The most distinctive residue of this site is an aspartate on a helix of the target, the tyrosine recombinase XerD from bacteria, an enzyme that helps separate joined chromosome copies. Its negative charge gives a binder something definite to answer, beside strands and helices that offer mostly greasy and aromatic surface.

Target sequence, possibly one domain of the protein: MTGHGFTSAFATKLDAYLAFKANMGFTGASRIWYLKQFDAYCAAHDRTVFDKDTVEGWVGVQLQRCGRYRSWMSYIRDVGRWMTMNGIPEAYVLSDRWKAPIVAAHPYLLSRHEIELFFAAAARMQTPCPWRWQAVAFFTLMHSCGLRTGETRALQTGQVDLDAGHIDIIWSKGHRSRRLPLTDQVIEILDTCDRTSCAQFASRRTFFVSATGNQVTTATVGKVFGRIWDAAGLARPLAGQQPRPYDFRHHFAYANIHRWMTAGDDVTAMLPYLSRYMGHATVESTYYYVHTAPDFMAAYADITAQRQSLLPQVGF

Starting binder, a minibinder of 67 residues: RVREALSELLSYFSEKEVERLRRAFRSQSSSSSSSDEDDEDFLKFVMVFYGFNYDFFRFYYDLLRRR

Computed backbone of the complex, before any changes:
């Protein structure tokens, strides 16, 4: 008995499909991972026919979980084509013109424990340079100052004034310029990174750099985040939103809202200030989730209550 | 009262940190404002800053120094 651990009525067919793809040279883990999600859906909903209702039902679920990532549509479309080619009755091929409504991704809810383990792993990072010395500083800005990934990767050395203790985030399309104050601790983290980078890159323009001294890419930030996540020993969800760098910025907003709710503060009165602090981000969307989906805040409280802490808990 | 709450909240930060907070806030403000509205706006600005910059990073920073 060989296979990928499929359990639905489609288990044999999915194994045969994956064997076919492997013989054609397509062995990517992404395809297998999403088909395991489809298999689990089919098992949970007692689906036995690869028909329109089955396929589109799963597509609807995945759209709620996956935000803008859409490669899994091509995988399920390809499975439908393979089934049709192999004479499987009623096999449905998801249309190339099928369009879902635009749906905002649910963020991954970072727990305090996950964040602690992540930063401990980032601090131990050995490769690649220059990420060995800049990873902690990079993700600190996203976590503690609420910066966007794009703002952080584009940050110029002249925008960081460690003597005065602030960073300037410059106006760009749809974003308002702002000056963010820094604590002594954040200054020290940035200063350590800055000194090391100055020693290695004589003509650097951005505060964070690639191995060649140029501005880092969004793809590289994602890859580094994923490497640190795995090195921290943190699990990845089988279904739904995967943890991403941008979830630090979401966490900045959620944790502030949670703190104000717990303290009995007027959260609605605070949201404009949070929005301006974050540069008119998606705070209204974040508040919408908190306010209109009470289970969201219960799930957030659950996540924080289940973690093990390497440090004393800090109340607010 | 807003000023009492602000005084209490600012007591968690060093004099240098308070100065940075005031400078950052004033760089965002228009040149015209009432002092009571400014104090309330500043308090809320500090309340956003306070949550992560004081509590979490203080403990995380101590963890990093042990290495």
């Amino acid at each position: 008995m060989t296979g990928h651990g499929f359990t639905s009525a489609f288990a044999t067919k999915l194994d045969a499909y994956l064997a076919f793809k492997a013989n054609m040279g397509f062995t990517g883990a992404s395809r297998i991972w999403y088909l395991k999600q489809f298999d689990a859906y089919c098992a949970a909903h007692d689906r036995t026919v690869f028909d329109k209702d089955t396929v589109e039902g799963w597509v609807g679920v995945q759209l709620q979980r996956c935000g803008r990532y859409r490669s899994w549509m091509s995988y399920i479309r390809d499975v439908g084509r393979w089934m049709t080619m192999n004479g499987i009755p009623e096999a449905y091929v998801l249309s190339d013109r099928w369009k879902a409504p635009i749906v905002a991704a649910h963020p991954y809810l970072l727990s305090r424990h996950e964040i602690e383990l992540f930063f401990a792993a980032a601090a131990r990072m050995q490769t690649p340079c220059p990420w060995r010395w800049q990873a902690v500083a990079f993700f600190t800005l996203m976590h503690s100052c609420g910066l966007r990934t794009g703002e952080t990767r584009a940050l110029q050395t002249g925008q960081v004034d460690l003597d005065a203790g602030h960073i300037d985030i410059i106006w760009s399309k749809g974003h308002r310029s702002r000056r963010l104050p820094l604590t002594d601790q954040v200054i020290e983290i940035l200063d350590t990174c800055d000194r090391t980078s100055c020693a290695q890159f004589a003509s650097r323009r951005t505060f964070f750099v690639s191995a060649t001294g140029n501005q880092v890419t969004t793809a590289t930030v994602g890859k580094v985040f994923g490497r640190i996540w795995d090195a921290a020993g943190l699990a990845r969800p089988l279904a739904g939103q995967q943890p991403r760098p941008y979830d630090f910025r979401h966490h900045f907003a959620y944790a502030n809202i949670h703190r104000w709710m717990t303290a009995g503060d007027d959260v609605t009165a605070m949201l404009p200030y949070l929005s301006r602090y974050m540069g008119h981000a998606t705070v209204e969307s974040t508040y919408y989730y908190v306010h209109t989906a009470p289970d969201f805040m219960a799930a957030y409280a659950d996540i924080t209550a289940q973690r093990q802490s390497l440090l004393p808990q800090v109340g607010f | 009262r807003v000023r009492e709450a602000l005084s209490e909240l600012l007591s968690y930060f060093s004099e240098k940190e308070v100065e940075r907070l005031r400078r950052a806030f004033r760089s965002q403000s228009s040149s015209s404002s009432s002092s009571d509205e400014d104090d309330e706006d500043f308090l809320k600005f500090v309340m956003v800053f306070y949550g992560f910059n004081y509590d979490f990073f203080r403990f995380y920073y101590d963890l990093l120094r042990r290495r």

The aspartate is D184. In the starting design, the binder's R20 forms a salt bridge with it and also hydrogen-bonds to the backbone of the target's L182. Nearby on the same binder helix, L21 and A24 rest on P181, while R23 and Q28 hydrogen-bond to the backbones of A164 and R179. The binder's next helix covers a second patch: V48 sits among the target's F252, W260, Y273, L274 and Y277, and F45 and F49 lie against P181 and Y277.

No laboratory binding measurement supports any outcome below; structures and outcomes alike are computed. Each trial is compared with the working design, the best version so far.

## Trial 1: position 58

The mutation is R to F at position 58, on the binder's last helix. The old arginine makes only marginal contact with the target's Q185.

Introducing F58 is predicted to leave binding to the target about intact. The working design stays as it is. The phenylalanine has the same slight contact with Q185, so the likely reason is that this position carries little of the interface, whether charged or aromatic.

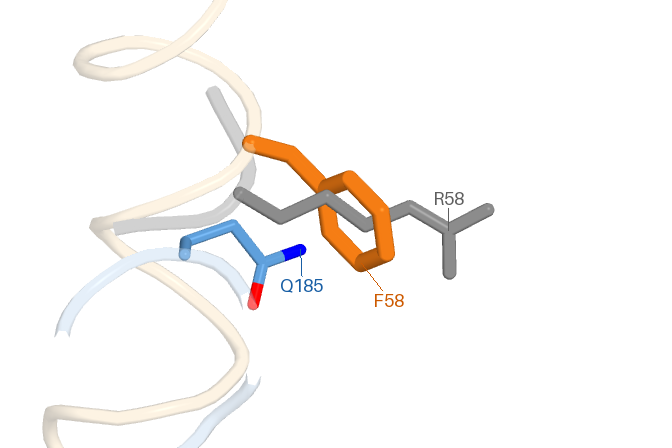
Close-up of R to F at position 58 with the target's Q185; the old side chain is gray, the new one orange and the target's residues blue. These views use one predicted model apiece and draw its polar contacts as dashes; the text counts only contacts that most of the models share.

## Trial 2: position 41

The mutation is D to Y at position 41, at the start of the binder's central interface helix. D41 hydrogen-bonds to the target's Y273 and lies against it.

For D to Y at position 41, the model expects binding to fall. The working design keeps D41. The new tyrosine still touches Y273 and gains contact and a hydrogen bond with R276. Elsewhere S27 gains contact with R179, but E17 loses T183 and R23 loses its hydrogen bond to the backbone of A164. The larger side chain may cost more at these neighbors than it gains at R276.

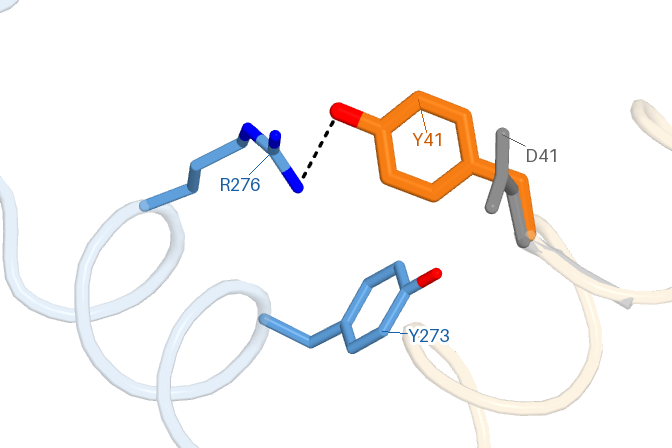
Close-up of D to Y at position 41, with the target's Y273 and R276.

## Trial 3: position 55

The mutation is D to Y at position 55, near the end of the same helix. D55 has no lasting contact with the target.

Curator note: with Y55 in place, the binder plausibly binds the target about the same. The mutation is not carried forward. Y55 hydrogen-bonds to the target's R112, and S27 settles against R179. One added polar contact is apparently not enough to shift the prediction.

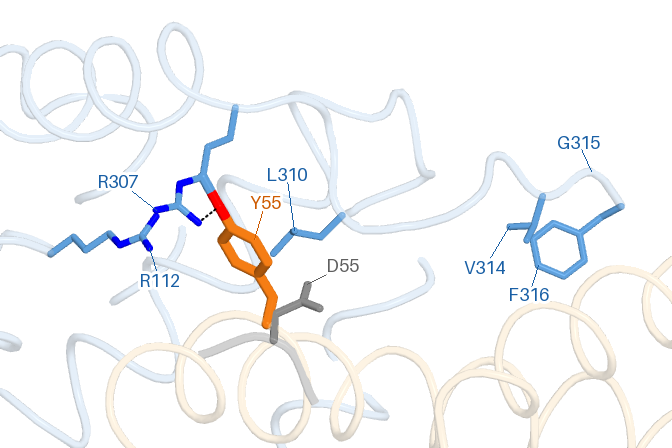
Close-up of D to Y at position 55, with the target's R112, R307, L310, V314, G315 and F316.

## Trial 4: positions 24, 57 and 60

Three mutations arrive together: A to E at position 24, F to Y at position 57 and Y to K at position 60. A24 touches the target's R179 and P181, F57 rests on T140 and I189, and Y60 only grazes L311.

Introducing this trio is predicted to lower binding to the target by a large margin, so the working design stands. E24 keeps both of its neighbors, Y57 moves to Q185, and K60 holds nothing steady. F49 gains L182, while R20 loses I187 and F45 loses Y277. The lost greasy contacts may contribute, but the trial cannot say which mutation is responsible.

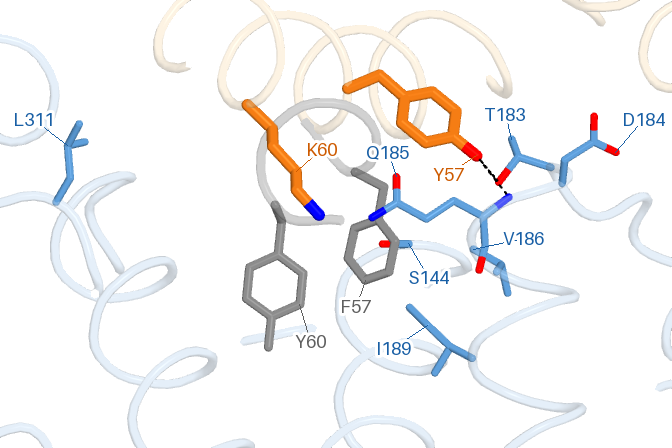
Close-up of F to Y at position 57 and Y to K at position 60, with the target's S144, T183, D184, Q185, V186, I189 and L311.

## Trial 5: positions 24, 44 and 64

The mutations are A to M at position 24, K to I at position 44 and L to M at position 64. A24 again sits on R179 and P181, K44 lies against M270 and Y273, and L64 has a faint contact with A123.

For this combination, the model expects binding to fall sharply. All three mutations are dropped. The prediction offers no placement of the new binder that can be trusted, so its contacts cannot be read. Methionine is much larger than alanine and may crowd position 24, but the three changes are not separated.

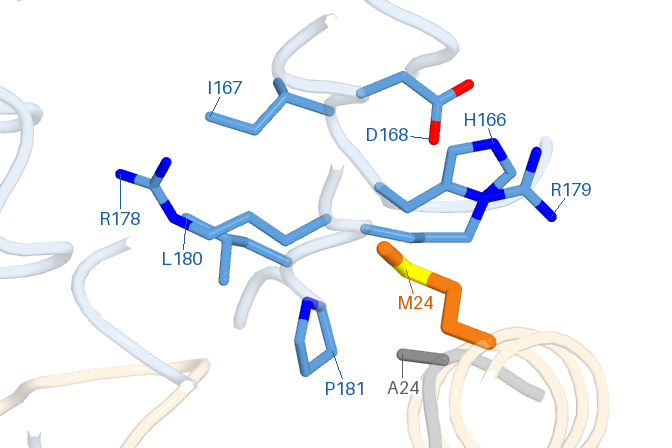
Close-up of A to M at position 24, the variant laid onto the earlier design's pose, with the target's H166, I167, D168, R178, R179, L180 and P181.

## Trial 6: positions 48, 56 and 61

The mutations are V to L at position 48, F to Y at position 56 and Y to R at position 61. V48 is surrounded by F252, W260, Y273, L274 and Y277 of the target. F56 touches I115, E116 and H143, and Y61 touches nothing steadily.

Curator note: with all three in place, the binder plausibly binds the target far worse. The working design keeps its original residues. The model gives no reliable pose, and the old contacts alone do not explain so large a drop. Leucine is as greasy as valine, so loss of greasy character at position 48 is not the answer.

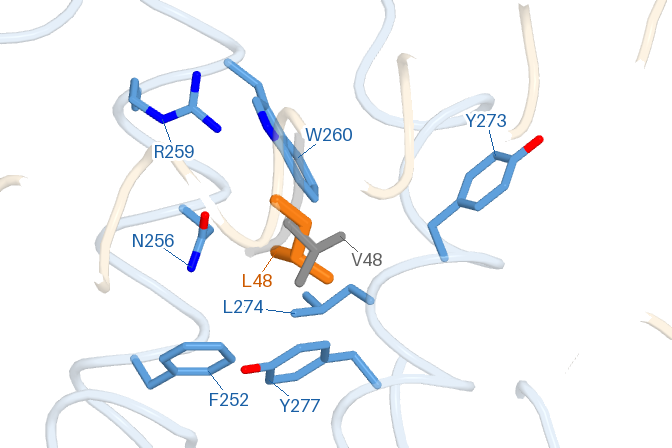
Close-up of V to L at position 48, with the target's F252, N256, R259, W260, Y273, L274 and Y277.

## Trial 7: positions 44, 49 and 53

The mutations are K to F at position 44, F to K at position 49 and N to L at position 53. K44 lies on M270 and Y273, F49 on P181, T183 and Y277, and N53 on T183.

Introducing these three is predicted to lower binding to the target by a wide margin. None is kept. With no dependable pose, there are no new contacts to describe. Putting a charged lysine where F49 meets proline and tyrosine is a plausible part of the trouble, though the other two changes share the result.

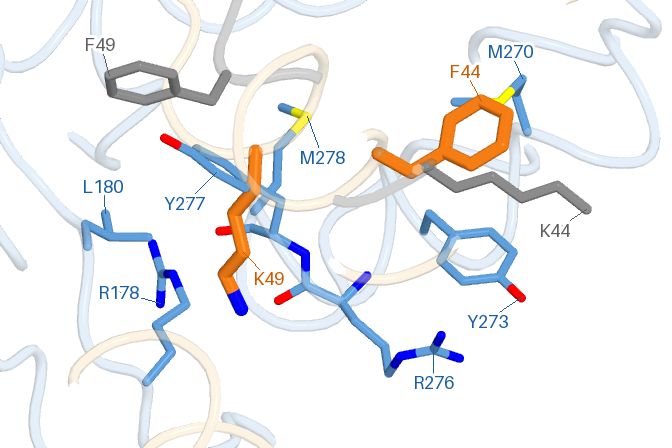
Close-up of F to K at position 49 and K to F at position 44, the variant laid onto the earlier design's pose, with the target's R178, L180, M270, Y273, R276, Y277 and M278.

## Trial 8: position 52

The mutation is F to Q at position 52, on the central interface helix. F52 rests on the target's H251, F252 and A255.

For F to Q at position 52, the model expects binding to rise. Q52 is carried forward into the working design. The new side chain leaves those three residues and settles against S144. A polar glutamine probably suits the polar serine better than a phenylalanine would.

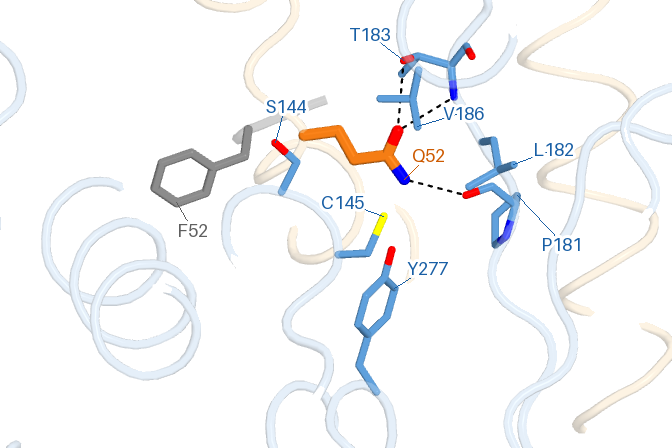
Close-up of F to Q at position 52, with the target's S144, C145, P181, L182, T183, V186 and Y277.

## Trial 9: positions 17, 45 and 49

Onto the Q52 design come E to K at position 17, F to M at position 45 and F to A at position 49. E17 touches T183 and D184 and hydrogen-bonds to the backbone of D184, despite the like charges. F45 rests on P181 and Y277, and F49 on P181, T183 and Y277.

Curator note: with these mutations in place, the binder plausibly binds the target far worse. The working design is unchanged. No pose is clear enough to show what K17 does, even though its charge is opposite to that of D184. Losing two aromatic side chains near P181 and Y277 may matter, but the effects are not isolated.

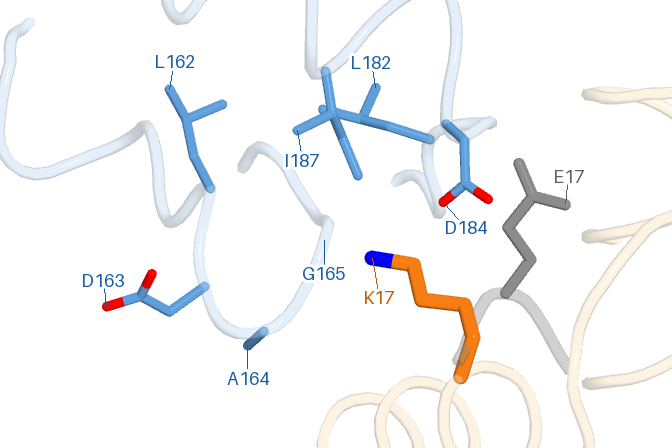
Close-up of E to K at position 17, with the target's L162, D163, A164, G165, L182, D184 and I187.

## Trial 10: positions 1, 53 and 63

The mutations are R to S at position 1, N to L at position 53 and L to F at position 63. R1 and N53 have no steady contact in the working design, and L63 only brushes A120.

Introducing the three is predicted to leave binding to the target roughly intact. They are not carried forward. L53 comes loosely near T183 and Q185, while S1 and F63 touch nothing steadily. The binder shifts a little: Y54 gains R259 and F56 loses H143. Changes at such lightly used positions probably have little to disturb.

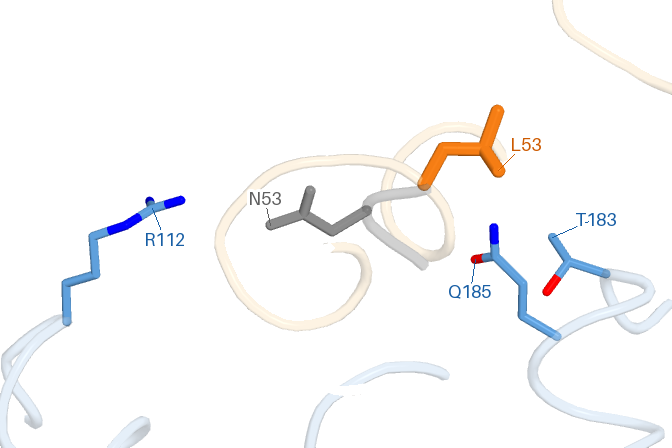
Close-up of N to L at position 53, with the target's R112, T183 and Q185.

## Trial 11: position 62

The mutation is D to I at position 62, on the last helix. D62 has no steady contact with the target.

For D to I at position 62, the model expects binding to hold at about the same level. The working design keeps D62. The isoleucine finds no steady partner either, which probably explains why exchanging a charged residue for a greasy one changes so little.

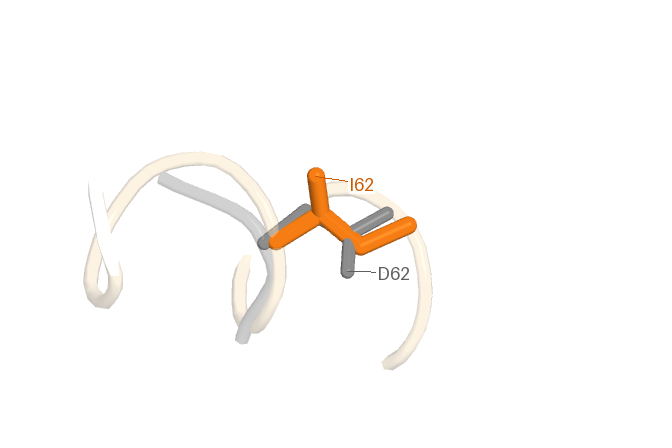
Close-up of D to I at position 62, where no target residue is close enough to be drawn.

## Trial 12: positions 41, 48 and 53

The mutations are D to A at position 41, V to I at position 48 and N to L at position 53. D41 hydrogen-bonds to Y273, V48 sits in its five-residue greasy patch, and N53 has no steady contact.

Curator note: with all three in place, the binder plausibly binds the target better. A41, I48 and L53 join Q52 in the working design. A41 still touches Y273, I48 keeps all five of V48's neighbors, and L53 lies loosely near T183 and Q185. As the pose shifts, K44 gains A269, Y54 gains R259, and D55 forms a salt bridge with R259; F56 loses R112, I115 and H143. The new pairing of opposite charges may help, but credit cannot be divided among the three mutations.

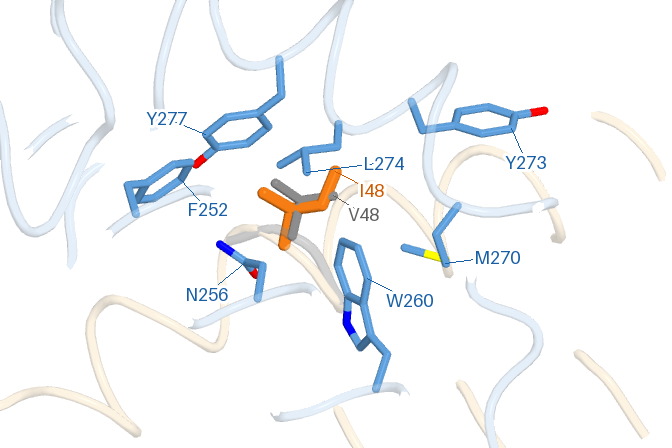
Close-up of V to I at position 48, with the target's F252, N256, W260, M270, Y273, L274 and Y277.

## Trial 13: positions 45, 49 and 52

The mutations are F to Y at position 45, F to Y at position 49 and Q to F at position 52. F45 touches P181 and Y277, and F49 touches P181, L182 and T183. Q52 now touches S144, C145 and T183, with hydrogen bonds to T183 and to the backbones of P181 and T183.

Introducing this set is predicted to lower binding to the target strongly. The working design keeps F45, F49 and Q52. Y45 has only loose contacts, Y49 sits on P181 and Y277, and F52 returns to H251, F252 and A255, adding H143. Phenylalanine's side chain cannot replace glutamine's hydrogen bonds, a likely part of the loss, though not a proven one with three changes together.

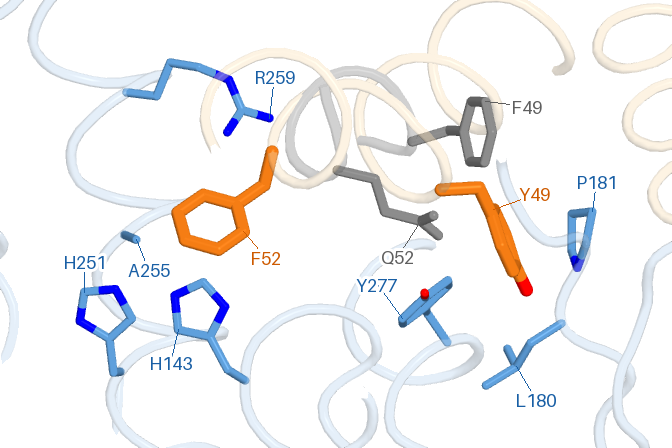
Close-up of Q to F at position 52 and F to Y at position 49, the old binder laid onto the new pose, with the target's H143, L180, P181, H251, A255, R259 and Y277.

## Trial 14: positions 13, 47 and 61

The mutations are F to L at position 13, M to Y at position 47 and Y to F at position 61. F13 sits loosely by T183, and Y61 has no steady contact. M47 touches D265 and M270, and its backbone hydrogen-bonds to R259.

For this trio, the model expects binding to fall by a large amount. None is adopted. Y47 gathers W260, M270, V314 and F316 but no longer shows the backbone bond to R259. F61 reaches Q185 and E188, and L13 reaches nothing steady. E17 also loses T183, and Y50 loses R259. The lost polar contact at R259 may outweigh the added aromatic surface, but the mutations are not separated.

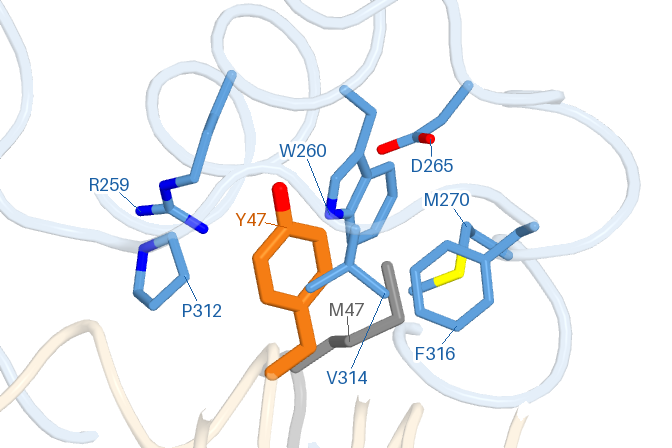
Close-up of M to Y at position 47, with the target's R259, W260, D265, M270, P312, V314 and F316.

## Trial 15: position 28

The mutation is Q to N at position 28, on the binder's second helix. Q28 touches R178 and hydrogen-bonds to the backbone of R179.

Curator note: with N28 in place, the binder plausibly binds the target about the same. The working design keeps Q28. N28 retains the hydrogen bond and rests on R179 instead of R178. Asparagine carries the same amide group on a shorter side chain, which probably accounts for the similar result.

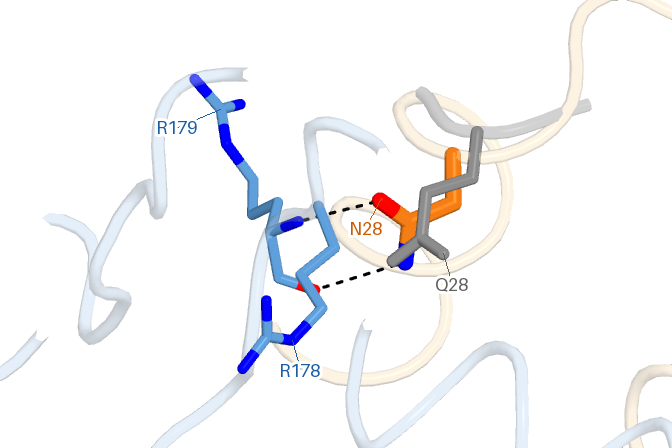
Close-up of Q to N at position 28, with the target's R178 and R179.

## Trial 16: positions 23, 49 and 67

The mutations are R to K at position 23, F to M at position 49 and R to Y at position 67. R23 hydrogen-bonds to the backbone of A164, F49 touches P181, L182 and T183, and R67 only skims T192.

Introducing the three is predicted to lower binding to the target. The working design stands. K23 holds nothing steady, M49 touches P181 and Y277, and Y67 lies on A123. S14 gains a hydrogen bond to D184, but A24 loses R179 and F59 loses E116 and F119. The missing bond at A164 may contribute, though no single mutation can be blamed.

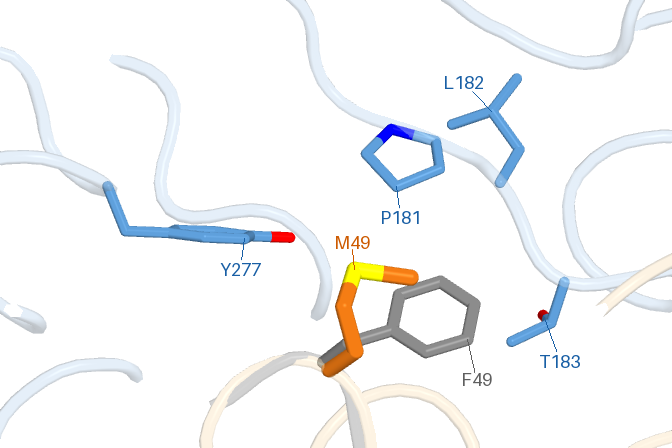
Close-up of F to M at position 49, with the target's P181, L182, T183 and Y277.

## Trial 17: position 52

The mutation is Q to H at position 52. Q52 touches S144, C145 and T183 and hydrogen-bonds to T183 and to the backbones of P181 and T183.

For Q to H at position 52, the model expects binding to fall. Q52 stays. H52 keeps S144 and C145 but loses T183 and all those hydrogen bonds. F56 gains T140, while the salt bridge between D55 and R259 disappears. Histidine is also polar, so polarity alone seems insufficient; the lost hydrogen bonds are the likelier reason.

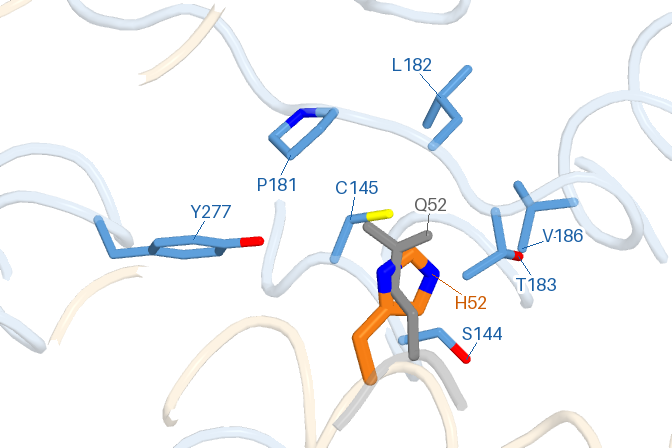
Close-up of Q to H at position 52, with the target's S144, C145, P181, L182, T183, V186 and Y277.

## The final design

The best design overall is the one reached in Trial 12. It differs from the start by A41, I48, Q52 and L53, and its predicted binding is far better than the starting design's.

Final binder: RVREALSELLSYFSEKEVERLRRAFRSQSSSSSSSDEDDEAFLKFVMIFYGQLYDFFRFYYDLLRRR

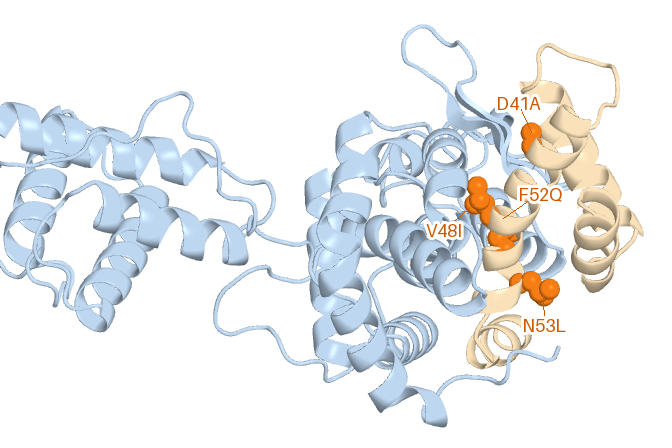
The whole final complex, with the target pale blue, the binder pale orange and the side chains that differ from the start shown as orange spheres.

## What this target wants from a binder

The predictions favor a polar side chain at position 52 that can hydrogen-bond around P181 and T183. This is the clearest lesson: glutamine is favored over phenylalanine and over histidine in single changes, and the trial that restores phenylalanine among other mutations also falls.

Position 48 faces F252, W260, Y273, L274 and Y277, and calls for a greasy side chain. Valine and isoleucine both fit there; leucine appears only in a losing group, so its own effect is unknown. At position 41, beside Y273, tyrosine alone is unfavorable, while alanine is accepted within the favored trio. Leucine at position 53 appears in groups with very different outcomes and earns no separate credit.

Phenylalanine at positions 45 and 49 is the safer choice against P181 and its neighbors. Every group that replaces either one is predicted to bind worse, though neither position is tested alone. The same caution applies to enlarging A24 and to replacing M47 with tyrosine.

For the polar rim, the model keeps R20 paired with D184, R23 on the backbone of A164, and D55 paired with R259. R20 is never varied, so its importance is inferred from its contacts. Position 28 accepts either glutamine or asparagine, which both reach the backbone of R179. Positions 58 and 62 tolerate change and offer little to gain from the substitutions tried.

What to avoid, then, is trading a hydrogen-bonding side chain for one that merely fills space, or disturbing several central contacts at once.